Designing a nanobody against a CooT family nickel-binding protein

The target is a CooT family nickel-binding protein from a Thermoprotei archaeon: MCEFKVLLTPNRVEVARDIVNAYYEDGNLILIDILGAKTPLDNTIIETINVDKEELIVIKNPLIGPILNFIKRYTECMHDKKYDRDLDLLWNYIKKRGDELLNDLRKVCQE

The starting nanobody, numbered sequentially along its chain: DVQLQASGGGSVQAGGSLRLSCVASQNISSENPVGWYRQVPGSQRERVALILAEVIDYAGSVEGRFTISRDNAKNSIYLQMNNLKPEDSAVYYCRAYKGRDYWGQGTQVTVSS

Predicted starting complex, target first:
């Protein structure tokens, strides 16, 4: 049985180990270890699955959750051909959050 | 899985006020859209107010009279309804979107002339 370490990019910090199952539920990445314990990770996507090294490389960012919600709702609205105002709220929030992230980054980079 | 429990409905004279509450069974991030819808018999549910973090959206018919708010520490959302009109009479439903829709059971609001 393959048991994965979960490593956070770019510093490869271990955030979980002995993971045998991973899936998305309600916008969270759900990790299940060999004992069946669940570890939910918010704002996280899988970047790389390396079976040979038994590693899952993940990225964490505050935009990921909102974007996943937006994409899922957008897809539902396209399928149903029924516009939902949630899309406008989510998009406005994503834009505002993105601007905040850029401003924070400029401060860290001393711009 | 999220369960929502709405309360605070009742009967009131036109011009009066009511405050609706909705409690979630588990924490819902401020980054998830939540809000209130209402339905009169024979009609579709209609949006009343939505909130996502600091972004708020009201239906035109209630803007200026209703105020949505949330208390993340109590896993609750609120709807303060002022200057109520008979056309505001409906069953009010709280709703959260967290990967899918979660709906409360509804609370009746009745506004008499």
């Amino acid at each position: 049985m393959c048991e994965f370490k979960v490593l956070l990019t770019p510093n490869r910090v271990e955030v979980a180990r002995d993971i045998v199952n991973a899936y998305y539920e309600d916008g969270n990445l759900i990790l299940i270890d060999i004992l069946g314990a669940k570890t939910p990770l918010d704002n996280t996507i899988i970047e790389t699955i390396n079976v040979d090294k038994e590693e899952l490389i993940v990225i964490k960012n505050p935009l990921i959750g909102p974007i996943l919600n937006f994409i899922k709702r957008y897809t539902e609205c396209m399928h149903d051909k029924k516009y939902d105002r949630d899309l406008d709220l989510l998009w406005n929030y994503i834009k505002k959050r993105g601007d905040e992230l850029l401003n924070d980054l400029r401060k860290v980079c001393q711009e | 899985d999220v369960q929502l429990q709405a309360s605070g409905g009742g009967s009131v004279q036109a011009g009066g006020s009511l405050r609706l509450s909705c409690v979630a069974s588990q924490n819902i991030s401020s980054e998830n859209p939540v809000g209130w819808y209402r339905q009169v018999p024979g009609s579709q549910r209609e949006r009343v107010a939505l909130i996502l973090a600091e972004v708020i959206d009201y239906a035109g018919s209630v803007e200026g009279r209703f105020t949505i708010s949330r208390d993340n520490a109590k896993n609750s959302i609120y709807l303060q309804m002022n200057n109520l009109k008979p056309e505001d009479s409906a069953v009010y439903y709280c709703r959260a979107y967290k990967g899918r829709d979660y709906w409360g059971q509804g609370t009746q609001v009745t506004v008499s002339s």

All structures and outcomes here are computed predictions, not laboratory measurements.

Step 1. The starting nanobody is the first template, meaning the best design so far, and has no reliable pose from which to read contacts. What does Y102G in CDR3 do? Result: Computed binding goes down. The pose stays uncertain, so contacts cannot explain why.

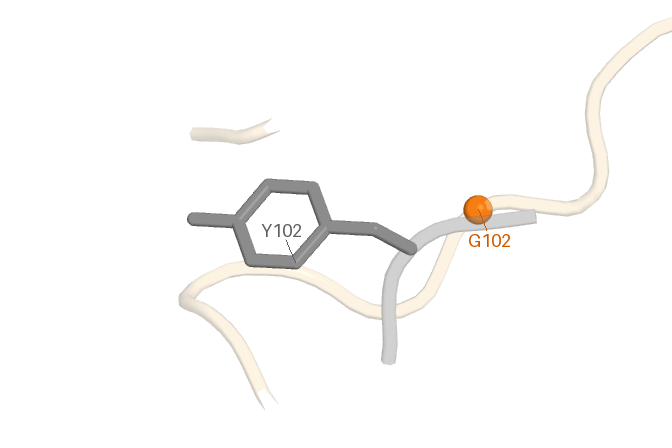
Y102G, with the old binder overlaid on the new pose and no target residue near enough to draw; close-ups show old side chains gray, new ones orange and target residues blue. Here and below, any dashes link polar atoms that lie close in one sampled model; the discussion ignores those that don't recur across predictions.

Step 2. How do P33Y in CDR1 and Y97K in CDR3 fare, with neither original residue having a known partner? Result: The pair is predicted to be harmless, leaving things about level. The nanobody still has no dependable placement.

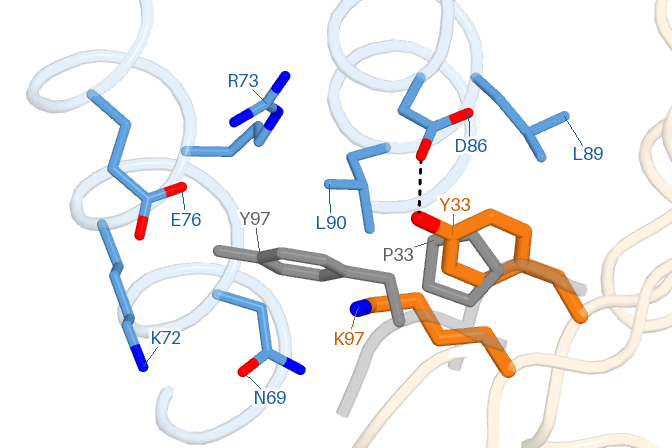
P33Y and Y97K with target residues including Arg73, Glu76, Asp86 and Leu90.

Step 3. What about D101W and Y102R, at CDR3 positions whose contacts are also unknown? Result: This is a poorer predicted binder. No trustworthy pose emerges to suggest a reason.

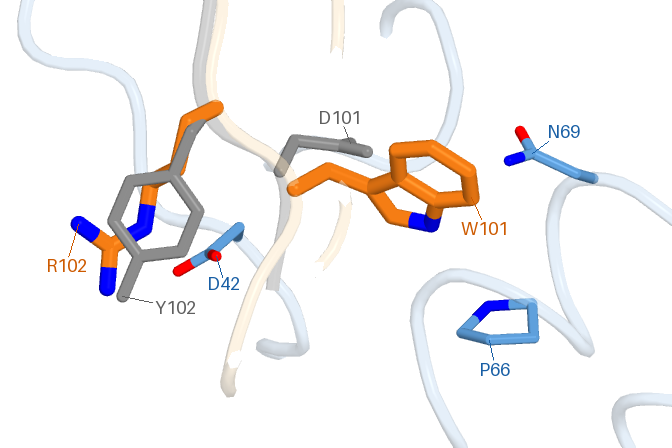
D101W and Y102R, with the old binder overlaid on the new pose, beside target Asp42, Pro66 and Asn69.

Step 4. What happens when P33I replaces the CDR1 proline, still without known partners? Result: Computed binding goes up sharply, and this becomes the template. A credible pose appears, with Ile33 against the target's helical Asp86 and Leu90. A branched aliphatic side chain probably fits this spot, and removing proline may also free the loop.

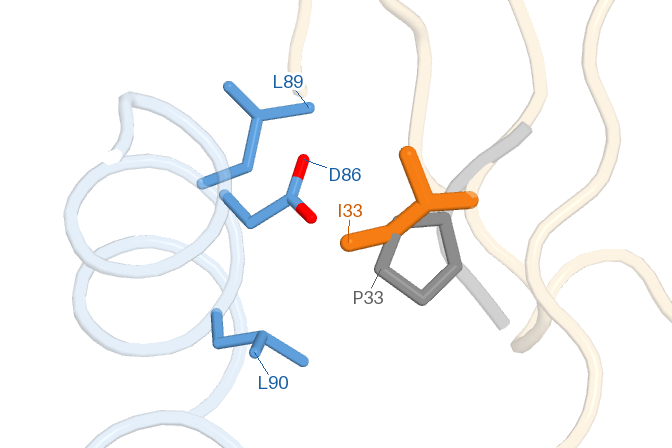
P33I with target Asp86, Leu89 and Leu90.

Step 5. The binder's Leu52 in CDR2 rests on target Leu89, Leu90 and Tyr93, while its Tyr97 lies against target Arg73 and hydrogen-bonds to Glu76. What follows from L52F and Y97F? Result: The modelled interface deteriorates greatly. Phe52 keeps the same partners, and Phe97 touches Asn69 and Arg73 but loses the Glu76 bond. The missing hydroxyl or crowding at 52 could be responsible.

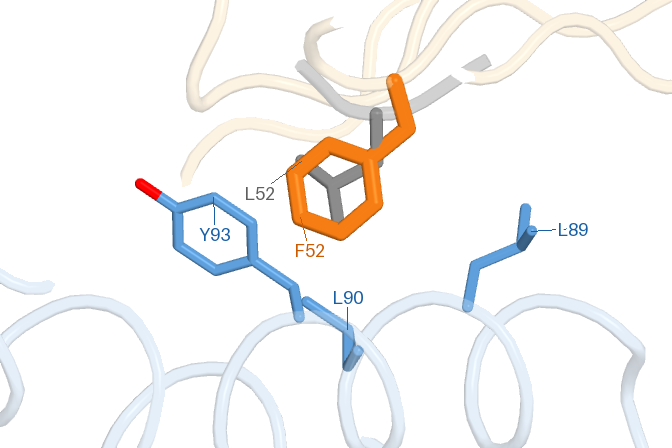
L52F with target Leu89, Leu90 and Tyr93.

Step 6. Next to that same Leu52, the binder's Ile51 grazes target Leu89, and in CDR3 its Lys98 leans on target Asp26. How do I51T, L52H and K98G turn out? Result: They are predicted to impair binding severely. Thr51 has no lasting contact, and Gly98 exchanges Asp26 for a backbone hydrogen bond to Asn69. His52 keeps leucine's partners and bonds to the Leu89 backbone, but a polar ring may suit this greasy patch poorly.

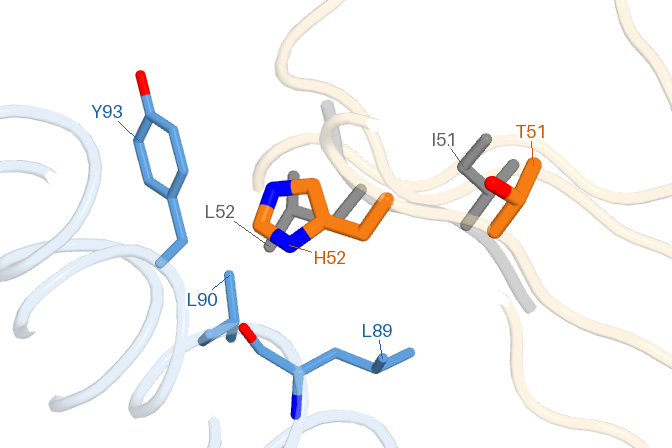
L52H and I51T with target Leu89, Leu90 and Tyr93.

Step 7. The binder's Ala53 joins Leu52 on target Tyr93, and the backbone of its Gly99 hydrogen-bonds to target Lys72. What do L52V, A53F and G99T bring? Result: Computed binding drops steeply, and the pose becomes unreliable. Shortening 52 while enlarging 53 may spoil the fit against the helix, though Thr99 could also contribute.

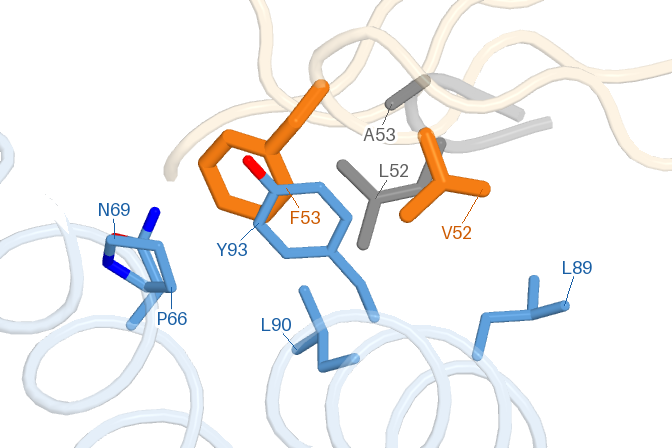
L52V and A53F with target residues including Leu89, Leu90 and Tyr93.

Step 8. The binder's Glu31 in CDR1 both lies against target Tyr93 and hydrogen-bonds to it. What is the effect of E31F? Result: This lone mutation is predicted to be very harmful, and no convincing pose remains. Phenylalanine cannot make that side-chain hydrogen bond, and its ring may be too bulky here.

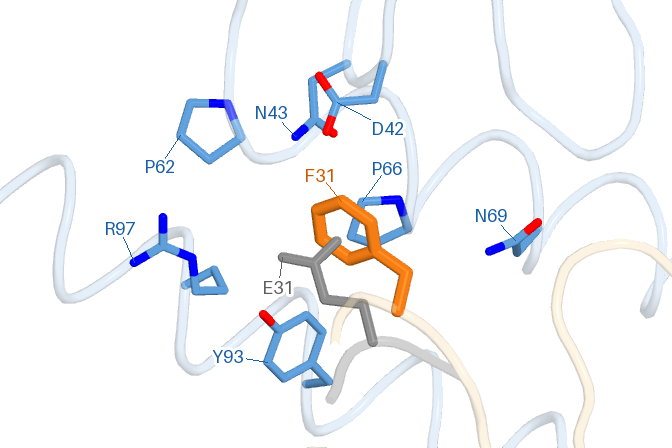
E31F with target residues including Pro66, Tyr93 and Arg97.

Step 9. The binder's Arg95 in CDR3 forms a salt bridge with target Asp86 but sits near the like charge of target Arg73. Where does R95H lead? Result: Computed binding goes down. His95 only brushes Asp86, which suggests the salt bridge is worth more than relief from the repulsion.

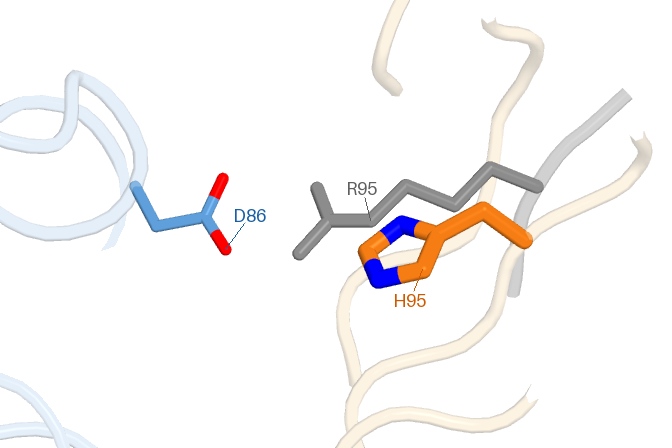
R95H with target Asp86.

Step 10. With the binder's Ile33 on target Asp86 and Leu90, and its Ile51 at the edge of target Leu89, what do I33F and I51L do? Result: This is a much poorer predicted binder, without a settled pose. Tyrosine at 33 gave no reliable pose either, so rings may be too large there, although neither was tried alone.

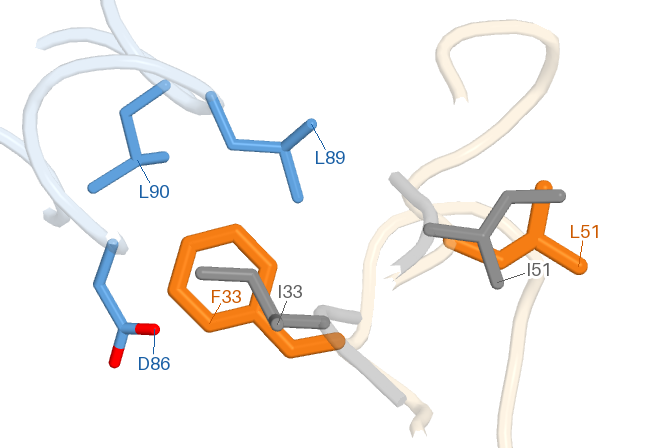
I33F and I51L with target Asp86, Leu89 and Leu90.

Step 11. The binder's Asn32 hydrogen-bonds to target Asp26, its Val55 contacts target Leu89, Asn92, Tyr93 and Lys96, and its Tyr97 meets target Arg73 and Glu76. How do N32T, V55A and Y97R fare? Result: The modelled interface improves, and all three enter the template. Thr32 has no steady partner, and Ala55 just skims Leu89. Arg97 forms a salt bridge with Glu76 while staying beside the positive Arg73. That bridge may help, as may the end of a repulsion between binder Glu54 and target Glu100, but no mutation can be credited separately.

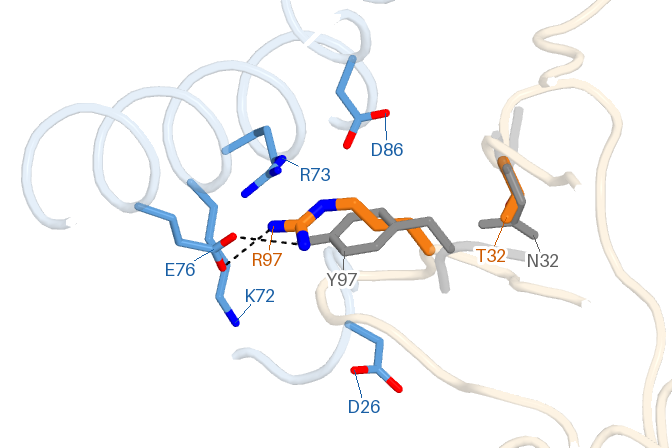
Y97R and N32T with target residues including Asp26, Arg73 and Glu76.

Step 12. The binder's Leu52 still covers target Leu89, Leu90 and Tyr93, its Ala53 touches Tyr93, and its Tyr102 hydrogen-bonds to target Asp26. What comes of L52I, A53V and Y102V? Result: Computed binding falls a long way. The pose shifts: Ile52 loses Leu90, Val53 stays on Tyr93, and Val102 has no stable contact. Binder Glu31 also leaves Tyr93. Branching close to the backbone at 52 and 53 may disturb how CDR2 sits.

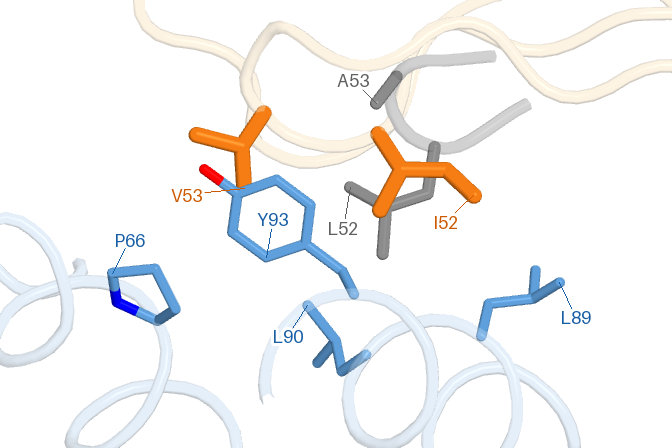
L52I and A53V with target Pro66, Leu89, Leu90 and Tyr93.

Step 13. The binder's Arg97 pairs with target Glu76 beside Arg73, and its Gly99 offers only a backbone bond to target Lys72. What happens with R97H and G99M? Result: This is a better predicted binder, and it becomes the template. His97 gives up both salt bridge and repulsion, lightly touching Asn69, Arg73 and Asp86. Met99 spreads across Asp26, Gly27, Leu68, Asn69 and Lys72, with backbone hydrogen bonds to the last two. Its flexible side chain plausibly fills empty space, though the change at 97 may share the credit.

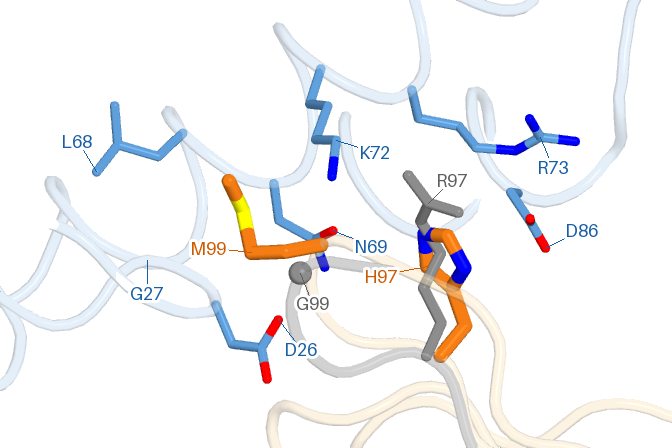
G99M and R97H with target residues including Asp26, Leu68, Asn69, Lys72 and Arg73.

Step 14. The binder's Asp57 in CDR2 makes a salt bridge with target Arg85. What does D57Y do? Result: It is predicted to impair binding. Tyr57 lies against Arg85, and binder Arg47 gains a salt bridge with target Asp84, but these apparently do not make up for the lost charge pair.

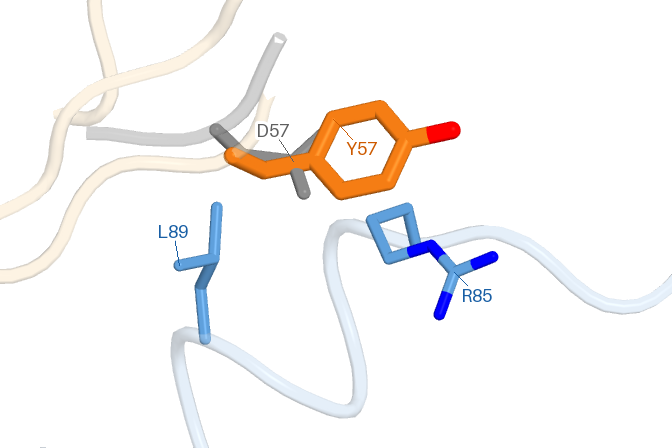
D57Y with target Arg85 and Leu89.

Step 15. The binder's Glu54 forms a salt bridge with target Lys96, its Ala55 skims target Leu89, and its Tyr102 bonds to target Asp26. How do E54F, A55P and Y102V turn out? Result: The modelled interface deteriorates badly. Phe54 rests on Tyr93 and Lys96, Pro55 meets Leu89 and Asn92, and Val102 loses its hold. Binder Glu31 no longer hydrogen-bonds to Tyr93. The added packing seems not to repay the lost polar bonds, and proline may strain the loop.

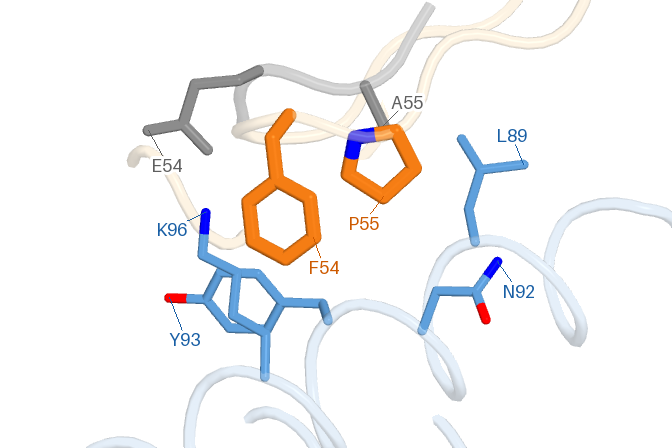
E54F and A55P with target Leu89, Asn92, Tyr93 and Lys96.

Step 16. What if Y102F alone removes the hydroxyl that bonds to target Asp26? Result: Computed binding is about unchanged, and the template keeps tyrosine. Phe102 has no persistent contact, but binder Arg100 now forms a salt bridge with Asp26, which may compensate.

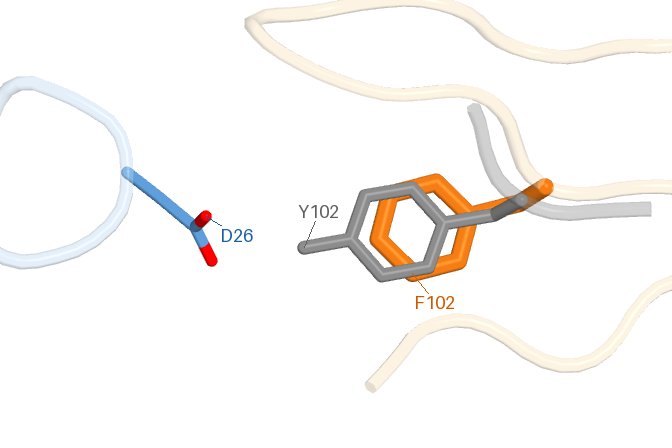
Y102F with target Asp26.

Step 17. The binder's Glu54 and Arg95 pair with target Lys96 and Asp86, and its Met99 lies between the target's Asp26 loop and Asn69 helix. What follows from E54I, R95G and M99V? Result: The set is predicted to be highly harmful, and the pose is no longer dependable. Removing both salt bridges while shortening 99 probably takes away too much support.

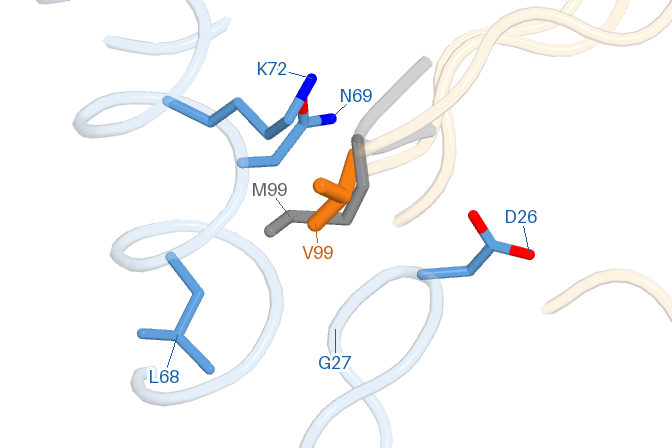
M99V with target Asp26, Gly27, Leu68, Asn69 and Lys72.

The best design is the template from step 13, a far better predicted binder than the start, with a confidently modelled interface. It carries N32T, P33I, V55A, Y97H and G99M: DVQLQASGGGSVQAGGSLRLSCVASQNISSETIVGWYRQVPGSQRERVALILAEAIDYAGSVEGRFTISRDNAKNSIYLQMNNLKPEDSAVYYCRAHKMRDYWGQGTQVTVSS

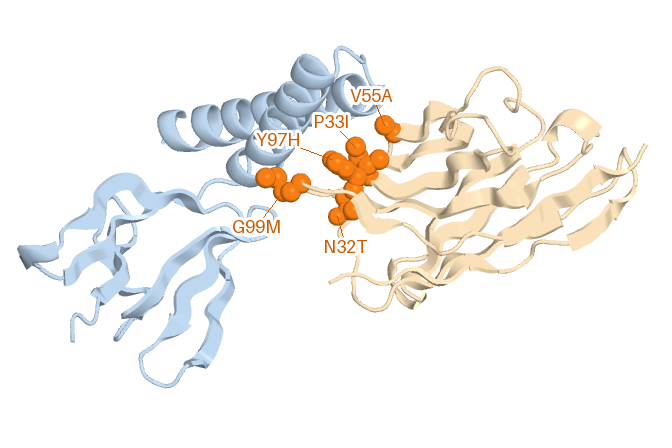
The final complex, with the target pale blue, the binder pale orange and side chains that differ from the start as orange spheres.

The predictions favor aliphatic side chains against the target's Leu89, Leu90 and Tyr93 patch. Binder Ile33 has the clearest support, with Leu50, Leu52 and a small Ala53 alongside. A long, flexible Met99 appears to suit the second patch, around target Asp26, Leu68, Asn69 and Lys72.

Around this packing, they favor polar partners: binder Glu31 for target Tyr93, Asp57 for Arg85, Arg95 for Asp86 and, less directly tested, Glu54 for Lys96. Binder position 102 accepts tyrosine or phenylalanine.

They argue against trading those polar partners for rings, and against glycine at 102. Aromatics at 33 and replacements for Leu52 or Ala53 also look unpromising, though these were only tried alongside other mutations.